# Design review: a nanobody against a DUF7296 protein

The starting design is a 116-residue nanobody (VHH) directed at a DUF7296 domain-containing protein from Paracoccus sulfuroxidans. The structures and binding effects here are model predictions, and experiments might show something different.

Target sequence, possibly one domain of the protein: MMFYTFNQNNTGGAFDLTEALTHFVIVEAESADEANAKLIALGGYFDGCSIGRDCWCCGDRWYPAREGEGSDAPEVYDRHPRDYDAGEYSKRWMPAGKEIVVHHEGKPAEWF

Starting binder: EVQLVESGGGLVQAGGSLRLSCAASGSTSSYKIMGWYRQAPGKQRVVVASIVSSGSAYYSNSVKGRFTISRDNAKNTVYLQMNSLKPEDTAVYYCWLWTSDERMYWGQGTQVTVSS

Here is the predicted structure of the unmutated complex.
């Protein structure tokens, strides 16, 4: 099992925020294909400009994970989410609180 | 050019079952992820389920425990077994696929109507 990080763009000037989706979404999966399938099941989507959900000026909100991009632990910019101060990343676009979610296999999700 | 053909939609009473099928053709790229979205009248398309080529399946919360996705890699076909149907499941169901060259393709849709 590896961890795959999805960094959503703020397409249209905002992040798409739900219980399952934050600025950085990390999923535990056996492969990039499984990670991508998990993100879609959580409410993500790919090819957003081509399918009319995202603005061409801002680009796609989500990009797929690729083979070899998995890490042994949850990481954002090569650092574990617990090692960041609250609000350090997304201060401008998000309320204080949850910037990162980790979706574990067989365990509850964790927010950071 | 990839073509997707859905079948199996129709009218069914609440509590009933339907099985959707979708056959993909026309590409030499591998079909890495296949799945289903649905669109109710006046609403956006929303995810229903997805399945990777290894057979791992993922579901939206609204259908977990009621719907089962499966695929036949030899036929490039994805299925959606829909049990315990509710009027809220009424929608056009779109098959979709994600290819190894990172393109998303959609089917034309099949209507599912669940009467109370």
């Amino acid at each position: 099992m590896m961890f795959y990080t999805f960094n959503q763009n703020n397409t249209g000037g905002a992040f798409d925020l739900t219980e399952a989706l934050t600025h950085f979404v990390i999923v535990e999966a056996e492969s990039a294909d499984e990670a991508n399938a998990k993100l879609i099941a959580l409410g993500g989507y790919f090819d957003g400009c081509s399918i009319g959900r995202d603005c061409w000026c801002c680009g796609d909100r989500w990009y797929p994970a690729r083979e070899g991009e998995g890490s042994d632990a949850p990481e954002v910019y090569d650092r574990h989410p617990r090692d960041y101060d609250a609000g350090e990343y997304s201060k401008r676009w998000m309320p204080a609180g949850k910037e990162i979610v980790v979706h574990h296999e067989g365990k509850p999700a964790e927010w950071f | 050019e990839v073509q997707l053909v859905e079948s199996g939609g129709g009218l069914v009473q609440a509590g009933g079952s339907l099985r959707l099928s979708c056959a993909a053709s026309g590409s030499t790229s591998s079909y890495k992820i296949m799945g289903w979205y649905r669109q109710a009248p006046g609403k956006q398309r929303v995810v229903v389920a997805s399945i990777v080529s290894s057979g791992s399946a993922y579901y939206s919360n609204s259908v977990k425990g009621r719907f089962t996705i499966s695929r036949d890699n030899a036929k490039n076909t994805v299925y959606l077994q829909m049990n315990s149907l509710k009027p809220e499941d009424t929608a056009v169901y779109y098959c979709w696929l994600w290819t190894s060259d990172e393109r998303m393709y959609w089917g034309q849709g099949t209507q599912v109507t669940v009467s109370s």

Numbering runs sequentially along each chain and follows no antibody scheme. The nanobody lies across a target helix spanning Asp33 to Ala41. In CDR1, Lys32 forms a salt bridge with target Asp33, and Ile33 rests on target Asn36 and Ala37. In CDR2, Val52, Ser56 and Tyr58 gather around target Glu34, while Ser50 hydrogen-bonds to the backbone of target Ala37.

CDR3 places Trp96 on target Ile40 and reaches the neighbouring loops: Trp98 meets target Phe46 and Pro64, Glu102 pairs with target Arg66, and Met104 makes a backbone hydrogen bond to target Asp47. From the framework, Val47 covers target Ile40 and Ala41, and Trp106 covers target Ile51.

Each candidate is built from and compared with the reference, the best design up to that point.

## 1. p.Tyr59Gly

The prediction for p.Tyr59Gly is that it makes the nanobody bind about as before. Tyr59 in CDR2 has no lasting contact with the target, and glycine only grazes target Ala41, so the ring appears to contribute little. The starting design remains the reference.

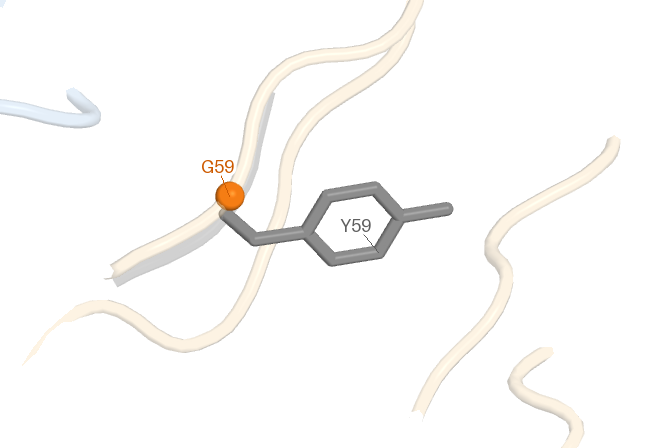
The p.Tyr59Gly site, with the old side chain in gray and the new in orange; target residues, blue in these close-ups, are too distant to be drawn here. These views use one predicted model apiece and draw its polar contacts as dashes; only those that persist from model to model count as bonds in the text.

## 2. p.Lys32Arg

There is reason to expect that p.Lys32Arg makes binding stronger. Both side chains lie against target Asp33 and form a salt bridge with it, so the contacts alone do not explain the gain. Arginine's broad guanidinium group may meet the carboxylate with better geometry. This candidate becomes the reference.

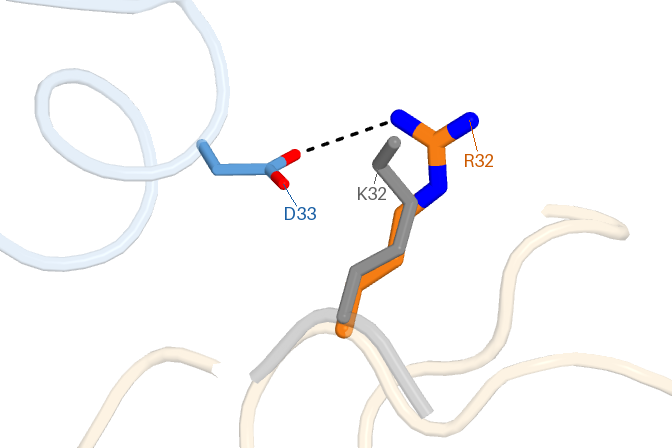
The p.Lys32Arg mutation beside target Asp33.

## 3. p.Trp98Val

With p.Trp98Val, the binder is predicted to bind far less readily. Trp98 in CDR3 rests on target Pro64, whereas the valine candidate has no reliable modelled placement. A short, beta-branched side chain may fail to reach this loop, or may distort CDR3. The mutation is dropped.

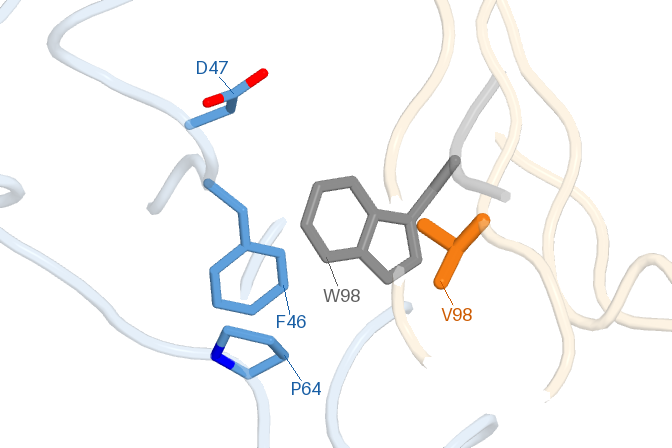
The p.Trp98Val mutation with target Phe46, Asp47 and Pro64.

## 4. p.Glu102His

For complex formation, the computed consequence of p.Glu102His is a loss. Histidine still lies against target Arg66 but gives up glutamate's salt bridge, and makes no new contact of its own. Binder Arg32 gains a salt bridge with target Glu67, which apparently does not compensate. The reference keeps Glu102.

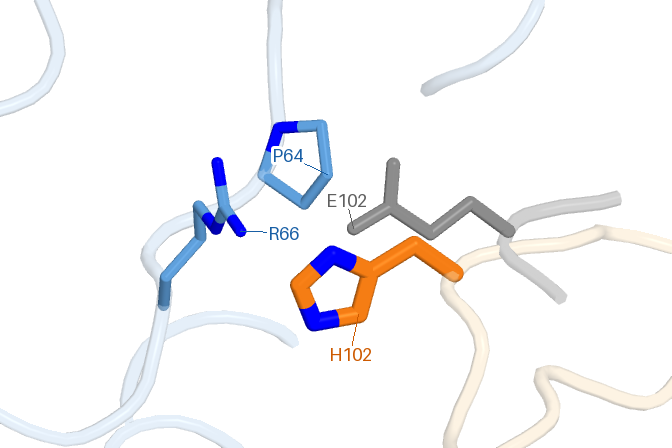
The p.Glu102His mutation near target Pro64 and Arg66.

## 5. p.Glu102Tyr

My expectation is that p.Glu102Tyr strengthens binding. Tyrosine also gives up the salt bridge while staying against target Arg66, but it adds a hydrogen bond to the backbone of target Glu67. Binder Trp98 gains contact with target Asn36 as well. A ring long enough to carry a hydroxyl to the backbone seems worth more here than the charge pair. This candidate is the new reference.

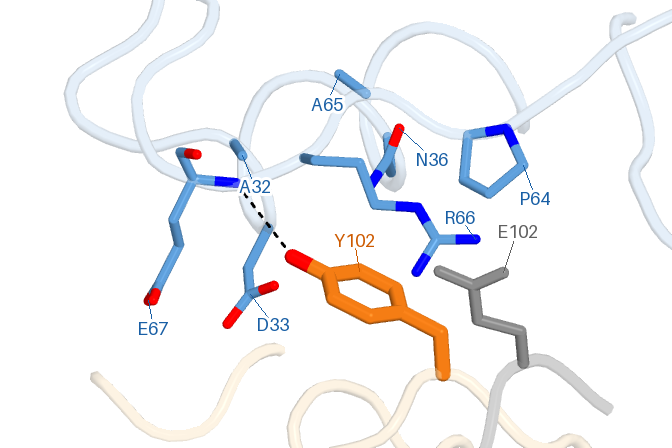
The p.Glu102Tyr mutation among target Asp33, Asn36 and Pro64 to Glu67.

## 6. p.Val52Pro

In the model, p.Val52Pro makes the nanobody bind worse. Val52 in CDR2 sits against target Asp33 and Glu34, and proline trades both for target Ala37. Lost cover at the start of the helix is a likely cost, and proline may also strain the binder's backbone. Val52 stays.

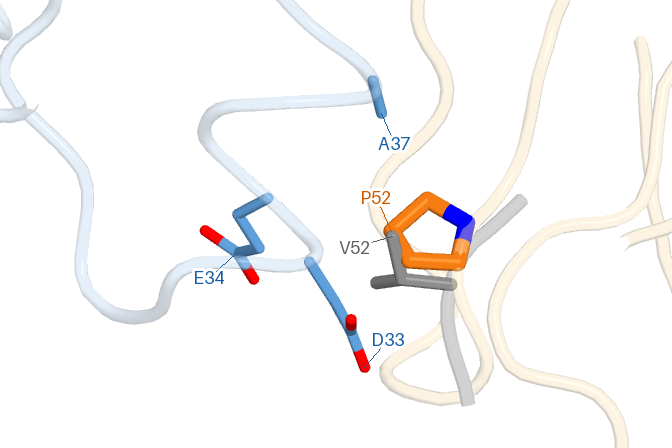
The p.Val52Pro mutation with target Asp33, Glu34 and Ala37.

## 7. p.Ser56Tyr

Weaker binding is expected from p.Ser56Tyr. The small hydroxyl side chain of Ser56 hydrogen-bonds to target Glu34, while tyrosine merely brushes that residue. Its hydroxyl probably lies too far from the CDR2 backbone to make the same bond. The reference is unchanged.

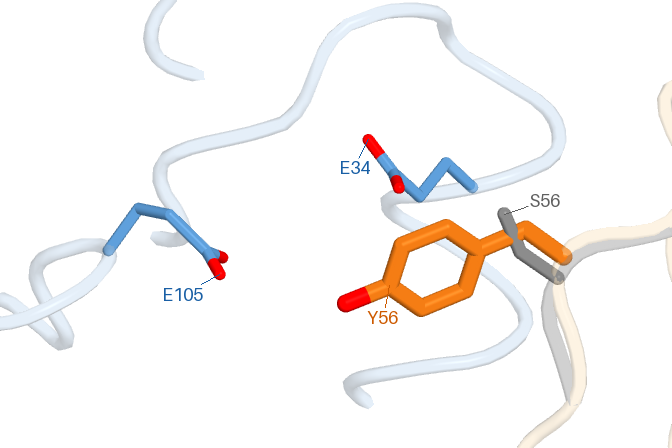
The p.Ser56Tyr mutation with target Glu34 and Glu105.

## 8. p.Tyr58Arg

Carrying p.Tyr58Arg, the binder is predicted to engage the target much less readily. Tyr58 in CDR2 lies over target Ala37 and Lys38, and with arginine no dependable complex emerges. The flat ring probably suits the alanine and the hydrocarbon stem of the lysine, whereas arginine would bring like charges together. Tyr58 is retained.

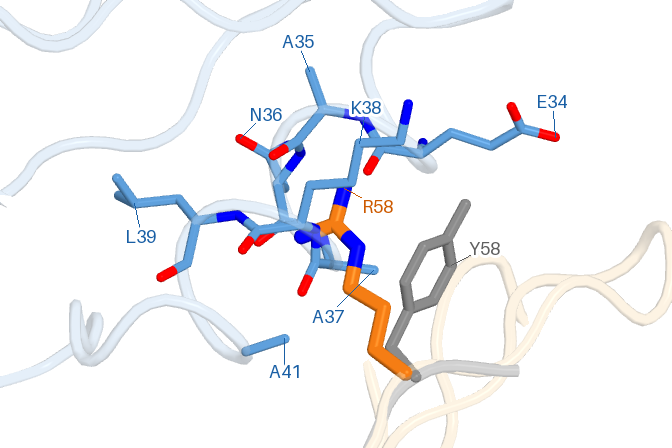
The p.Tyr58Arg variant laid onto the earlier design's pose, near target Glu34, Ala37, Lys38 and Ala41.

## 9. p.Ser50Gly

The modelled effect of p.Ser50Gly on complex formation is a loss. In the reference, Ser50 only skims target Ala37, and glycine makes no lasting contact. Binder Met104 also loses its hold on target Phe46, which suggests that this CDR2 serine helps position the surrounding interface. It stays in place.

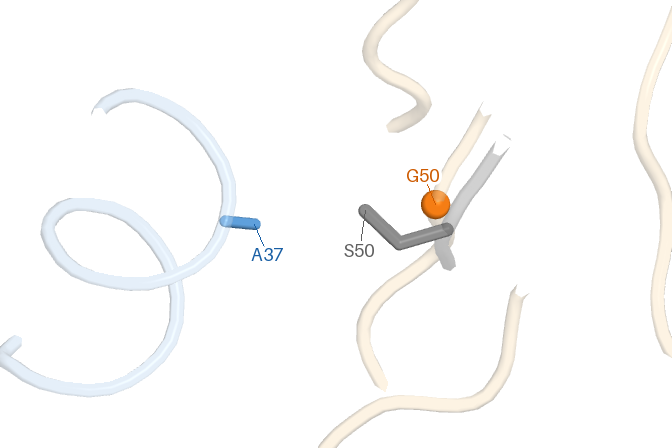
The p.Ser50Gly mutation opposite target Ala37.

## 10. p.Tyr102Asp

I expect p.Tyr102Asp to weaken binding. Aspartate restores a salt bridge with target Arg66, but loses both tyrosine's close fit against that residue and the bond to the target Glu67 backbone. Charge pairing alone seems a poor exchange for those two contacts. The reference keeps Tyr102.

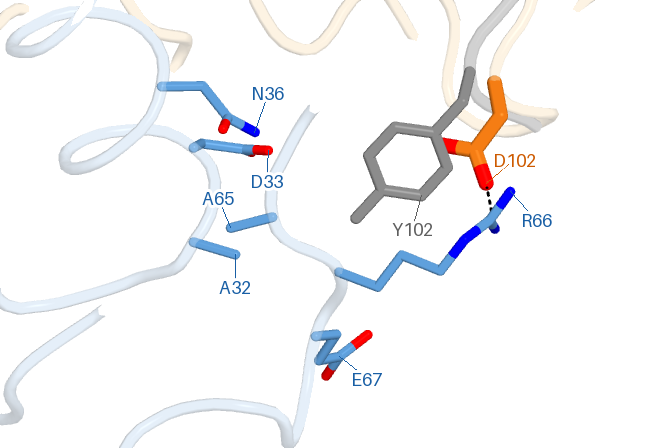
The p.Tyr102Asp mutation with target Asp33, Asn36, Arg66 and Glu67.

## 11. p.Val52Ile + p.Tyr59Ser + p.Tyr102Val

Together, p.Val52Ile + p.Tyr59Ser + p.Tyr102Val make predicted binding far worse. Ile52 keeps target Glu34 but loses target Asp33, and Ser59 grazes target Ala41 as tyrosine does. Val102 leaves target Arg66 and Glu67 for faint contact with target Asp47 and Pro64.

Binder Ser56 also loses its bond to target Glu34, and binder Met104 parts from target Phe46. Both the helix and the loop contacts suffer, and the cost cannot be assigned to one mutation. None is carried forward.

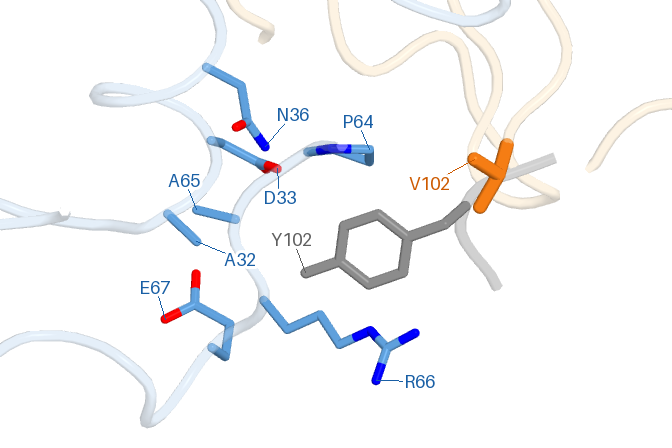
The p.Tyr102Val mutation of this candidate, with target Pro64, Arg66 and Glu67.

## 12. p.Arg32Lys + p.Tyr58Asp + p.Tyr59Phe

There are grounds to expect much weaker binding from p.Arg32Lys + p.Tyr58Asp + p.Tyr59Phe. The candidate cannot be placed on the target with confidence. In the reference, Arg32 bridges to target Asp33 and Glu67, Tyr58 covers target Ala37 and Lys38, and Tyr59 is peripheral.

Lysine at binder position 32 allowed a complex earlier and position 59 tolerated glycine, so losing the Tyr58 ring is the leading suspect, though it is not isolated here. The reference stands.

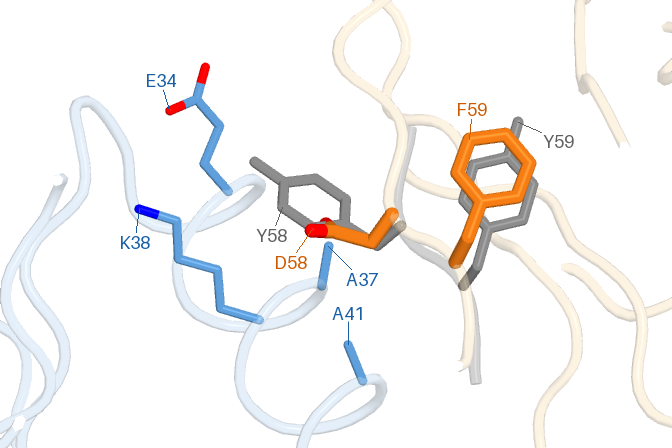
The p.Tyr58Asp and p.Tyr59Phe mutations with target Glu34, Ala37, Lys38 and Ala41.

## 13. p.Arg32Asn

With p.Arg32Asn, the modelled binder takes up the target far less readily. Asparagine still lies against target Asp33 and hydrogen-bonds to it, but the salt bridges to target Asp33 and Glu67 are gone. A short, neutral donor seems unable to replace a long cation at this acidic patch. Arg32 is kept.

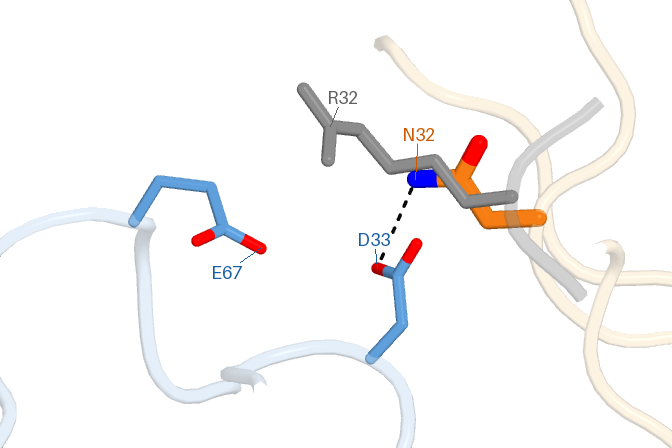
The p.Arg32Asn mutation with target Asp33 and Glu67.

## 14. p.Tyr58Asn + p.Trp98His + p.Tyr102Glu

The computed result of p.Tyr58Asn + p.Trp98His + p.Tyr102Glu is a large loss in complex formation. No trustworthy arrangement is found, so the new contacts are unknown. Three large aromatics go at once: Tyr58 from target Ala37 and Lys38, Trp98 from target Asn36, Phe46 and Pro64, and Tyr102 from target Arg66 and Glu67. Smaller, more polar replacements plausibly cover too little, but their shares cannot be separated. All three are discarded.

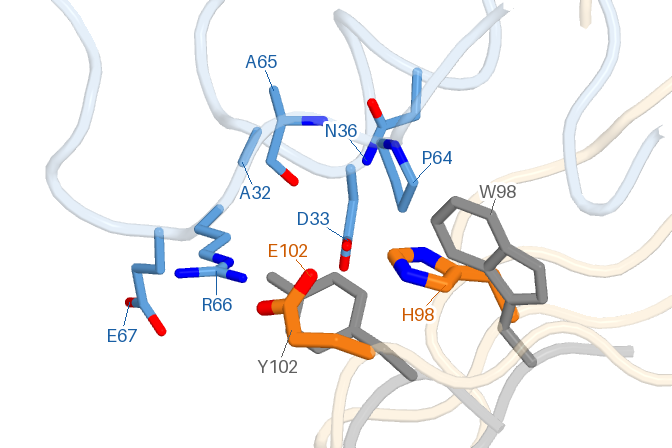
The p.Tyr102Glu and p.Trp98His mutations near target Asn36, Pro64, Arg66 and Glu67.

## 15. p.Tyr102Leu

My reading of the prediction is that p.Tyr102Leu greatly weakens binding. Leucine settles on target Pro64, giving up target Arg66 and the backbone bond to target Glu67. Binder Met104 again loses target Phe46. Hydrophobic bulk appears insufficient here without tyrosine's flat ring and hydroxyl. The reference is unchanged.

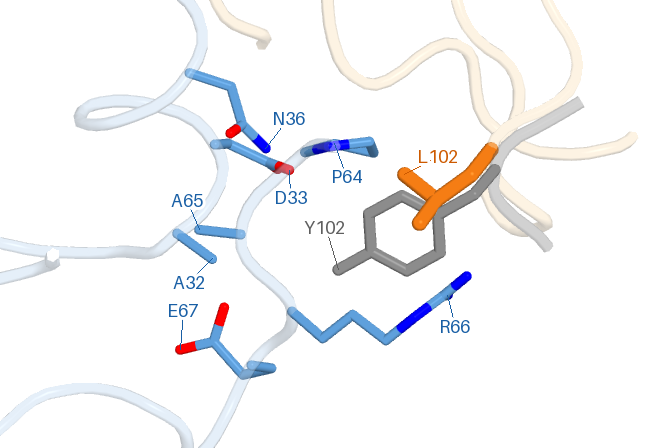
The p.Tyr102Leu mutation beside target Pro64, Arg66 and Glu67.

## 16. p.Arg32Asp

According to the model, p.Arg32Asp makes the nanobody bind far worse. Arginine pairs with target Asp33 and Glu67, and the aspartate candidate finds no convincing position on the target. Reversing the charge probably turns attraction into repulsion, in keeping with the predicted order of arginine, lysine and asparagine. Arg32 remains.

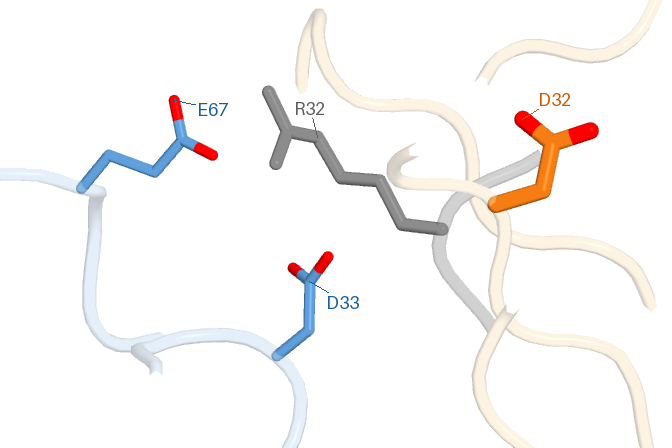
The p.Arg32Asp variant laid onto the earlier design's pose, with target Asp33 and Glu67.

## 17. p.Trp98Leu + p.Thr99Ser + p.Met104Ser

There is reason to expect that p.Trp98Leu + p.Thr99Ser + p.Met104Ser makes binding much stronger. Leu98 keeps target Pro64 but releases target Asn36 and Phe46. Ser104 keeps target Asp47 and also releases target Phe46, while neither residue at binder position 99 has a lasting contact.

Binder Trp96 now rests on target Phe46 in addition to target Ile40. Trimming its bulky CDR3 neighbours may let it settle there, with leucine still offering reach that valine lacks. The contacts do not fully explain so large a gain, and no single mutation can take the credit. All three enter the new reference.

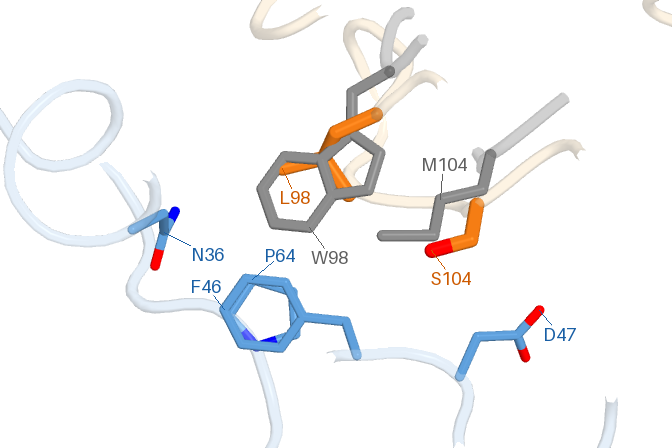
The p.Trp98Leu and p.Met104Ser mutations with target Asn36, Phe46, Asp47 and Pro64.

## 18. p.Ser50Gly + p.Trp96Ala + p.Tyr102Leu

Bearing p.Ser50Gly + p.Trp96Ala + p.Tyr102Leu, the binder is expected to bind far less readily. Its placement becomes too uncertain to read contacts from. The candidate removes Ser50's light touch on target Ala37, Trp96's cover of target Ile40 and Phe46, and Tyr102's hold on target Pro64, Arg66 and Glu67. The glycine and leucine mutations each lowered predicted binding alone, so the cost of losing Trp96 is unresolved. The reference stands.

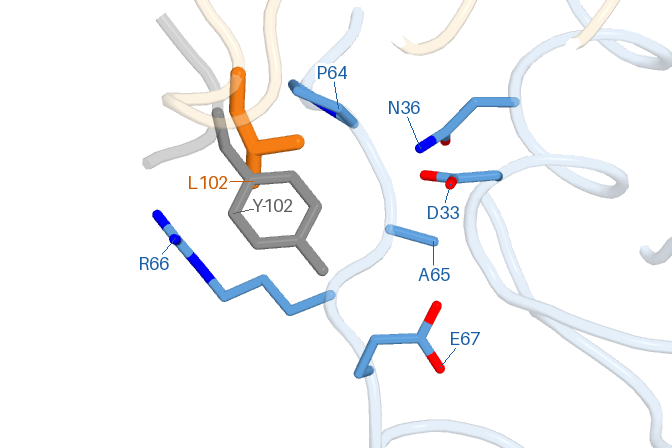
The p.Tyr102Leu mutation of this candidate, near target Asn36, Pro64, Arg66 and Glu67.

## 19. p.Ser54Pro

For complex formation, p.Ser54Pro is computed to make little difference. Ser54 in CDR2 hydrogen-bonds to target Glu34, and proline has no lasting contact. The bond seems dispensable, perhaps because binder Ser56 and Tyr58 also bond to that glutamate in the reference. The mutation is not adopted.

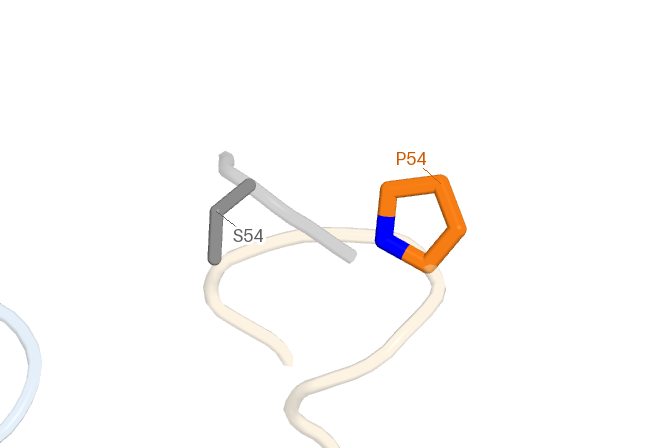
The p.Ser54Pro site, with the old binder laid onto the new pose and no target residue close enough to be drawn.

## What the target wants from a binder

The best design is candidate 17, which carries p.Lys32Arg + p.Trp98Leu + p.Thr99Ser + p.Glu102Tyr + p.Met104Ser relative to the start. It is predicted to bind far better than the starting design, with a confidently modelled interface.

Final binder: EVQLVESGGGLVQAGGSLRLSCAASGSTSSYRIMGWYRQAPGKQRVVVASIVSSGSAYYSNSVKGRFTISRDNAKNTVYLQMNSLKPEDTAVYYCWLLSSDYRSYWGQGTQVTVSS

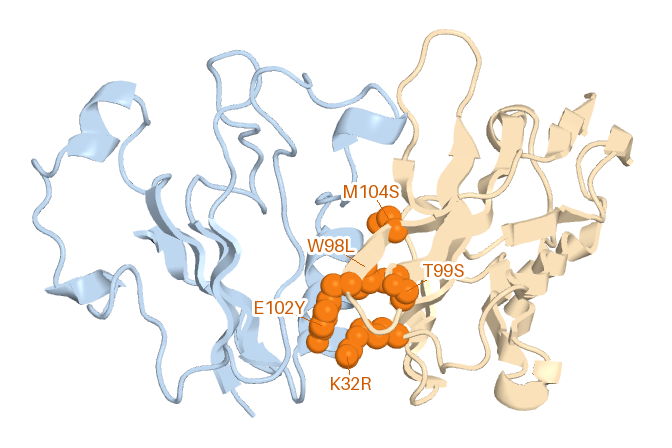
The whole final complex, with the target in pale blue, the binder in pale orange and the side chains that differ from the start as orange spheres.

Along the target helix, the predictions favor a long cation at binder position 32, preferably arginine, facing target Asp33. They favor Val52 against target Asp33 and Glu34, the small donor Ser56 for target Glu34, and the Tyr58 ring across target Ala37, Lys38 and Ala41. Ser50 appears worth keeping despite its slight contact.

At the target loops, they favor tyrosine at binder position 102, lying on target Pro64 and Arg66 and bonding to the target Glu67 backbone. Leu98, Ser99 and Ser104 are favored as a set, with Trp96 spanning target Ile40 and Phe46. Binder Ile33 and framework Gln44, Arg45, Val47 and Trp106 complete the interface, but their preferences are untested. Binder positions 54 and 59 look tolerant.

The predictions argue against asparagine or an acid at binder position 32, proline at 52, a bulky ring at 56, loss of the ring at 58, and valine at 98. At 102, they disfavor trading tyrosine for an aliphatic side chain, or for an acid just to pair with target Arg66.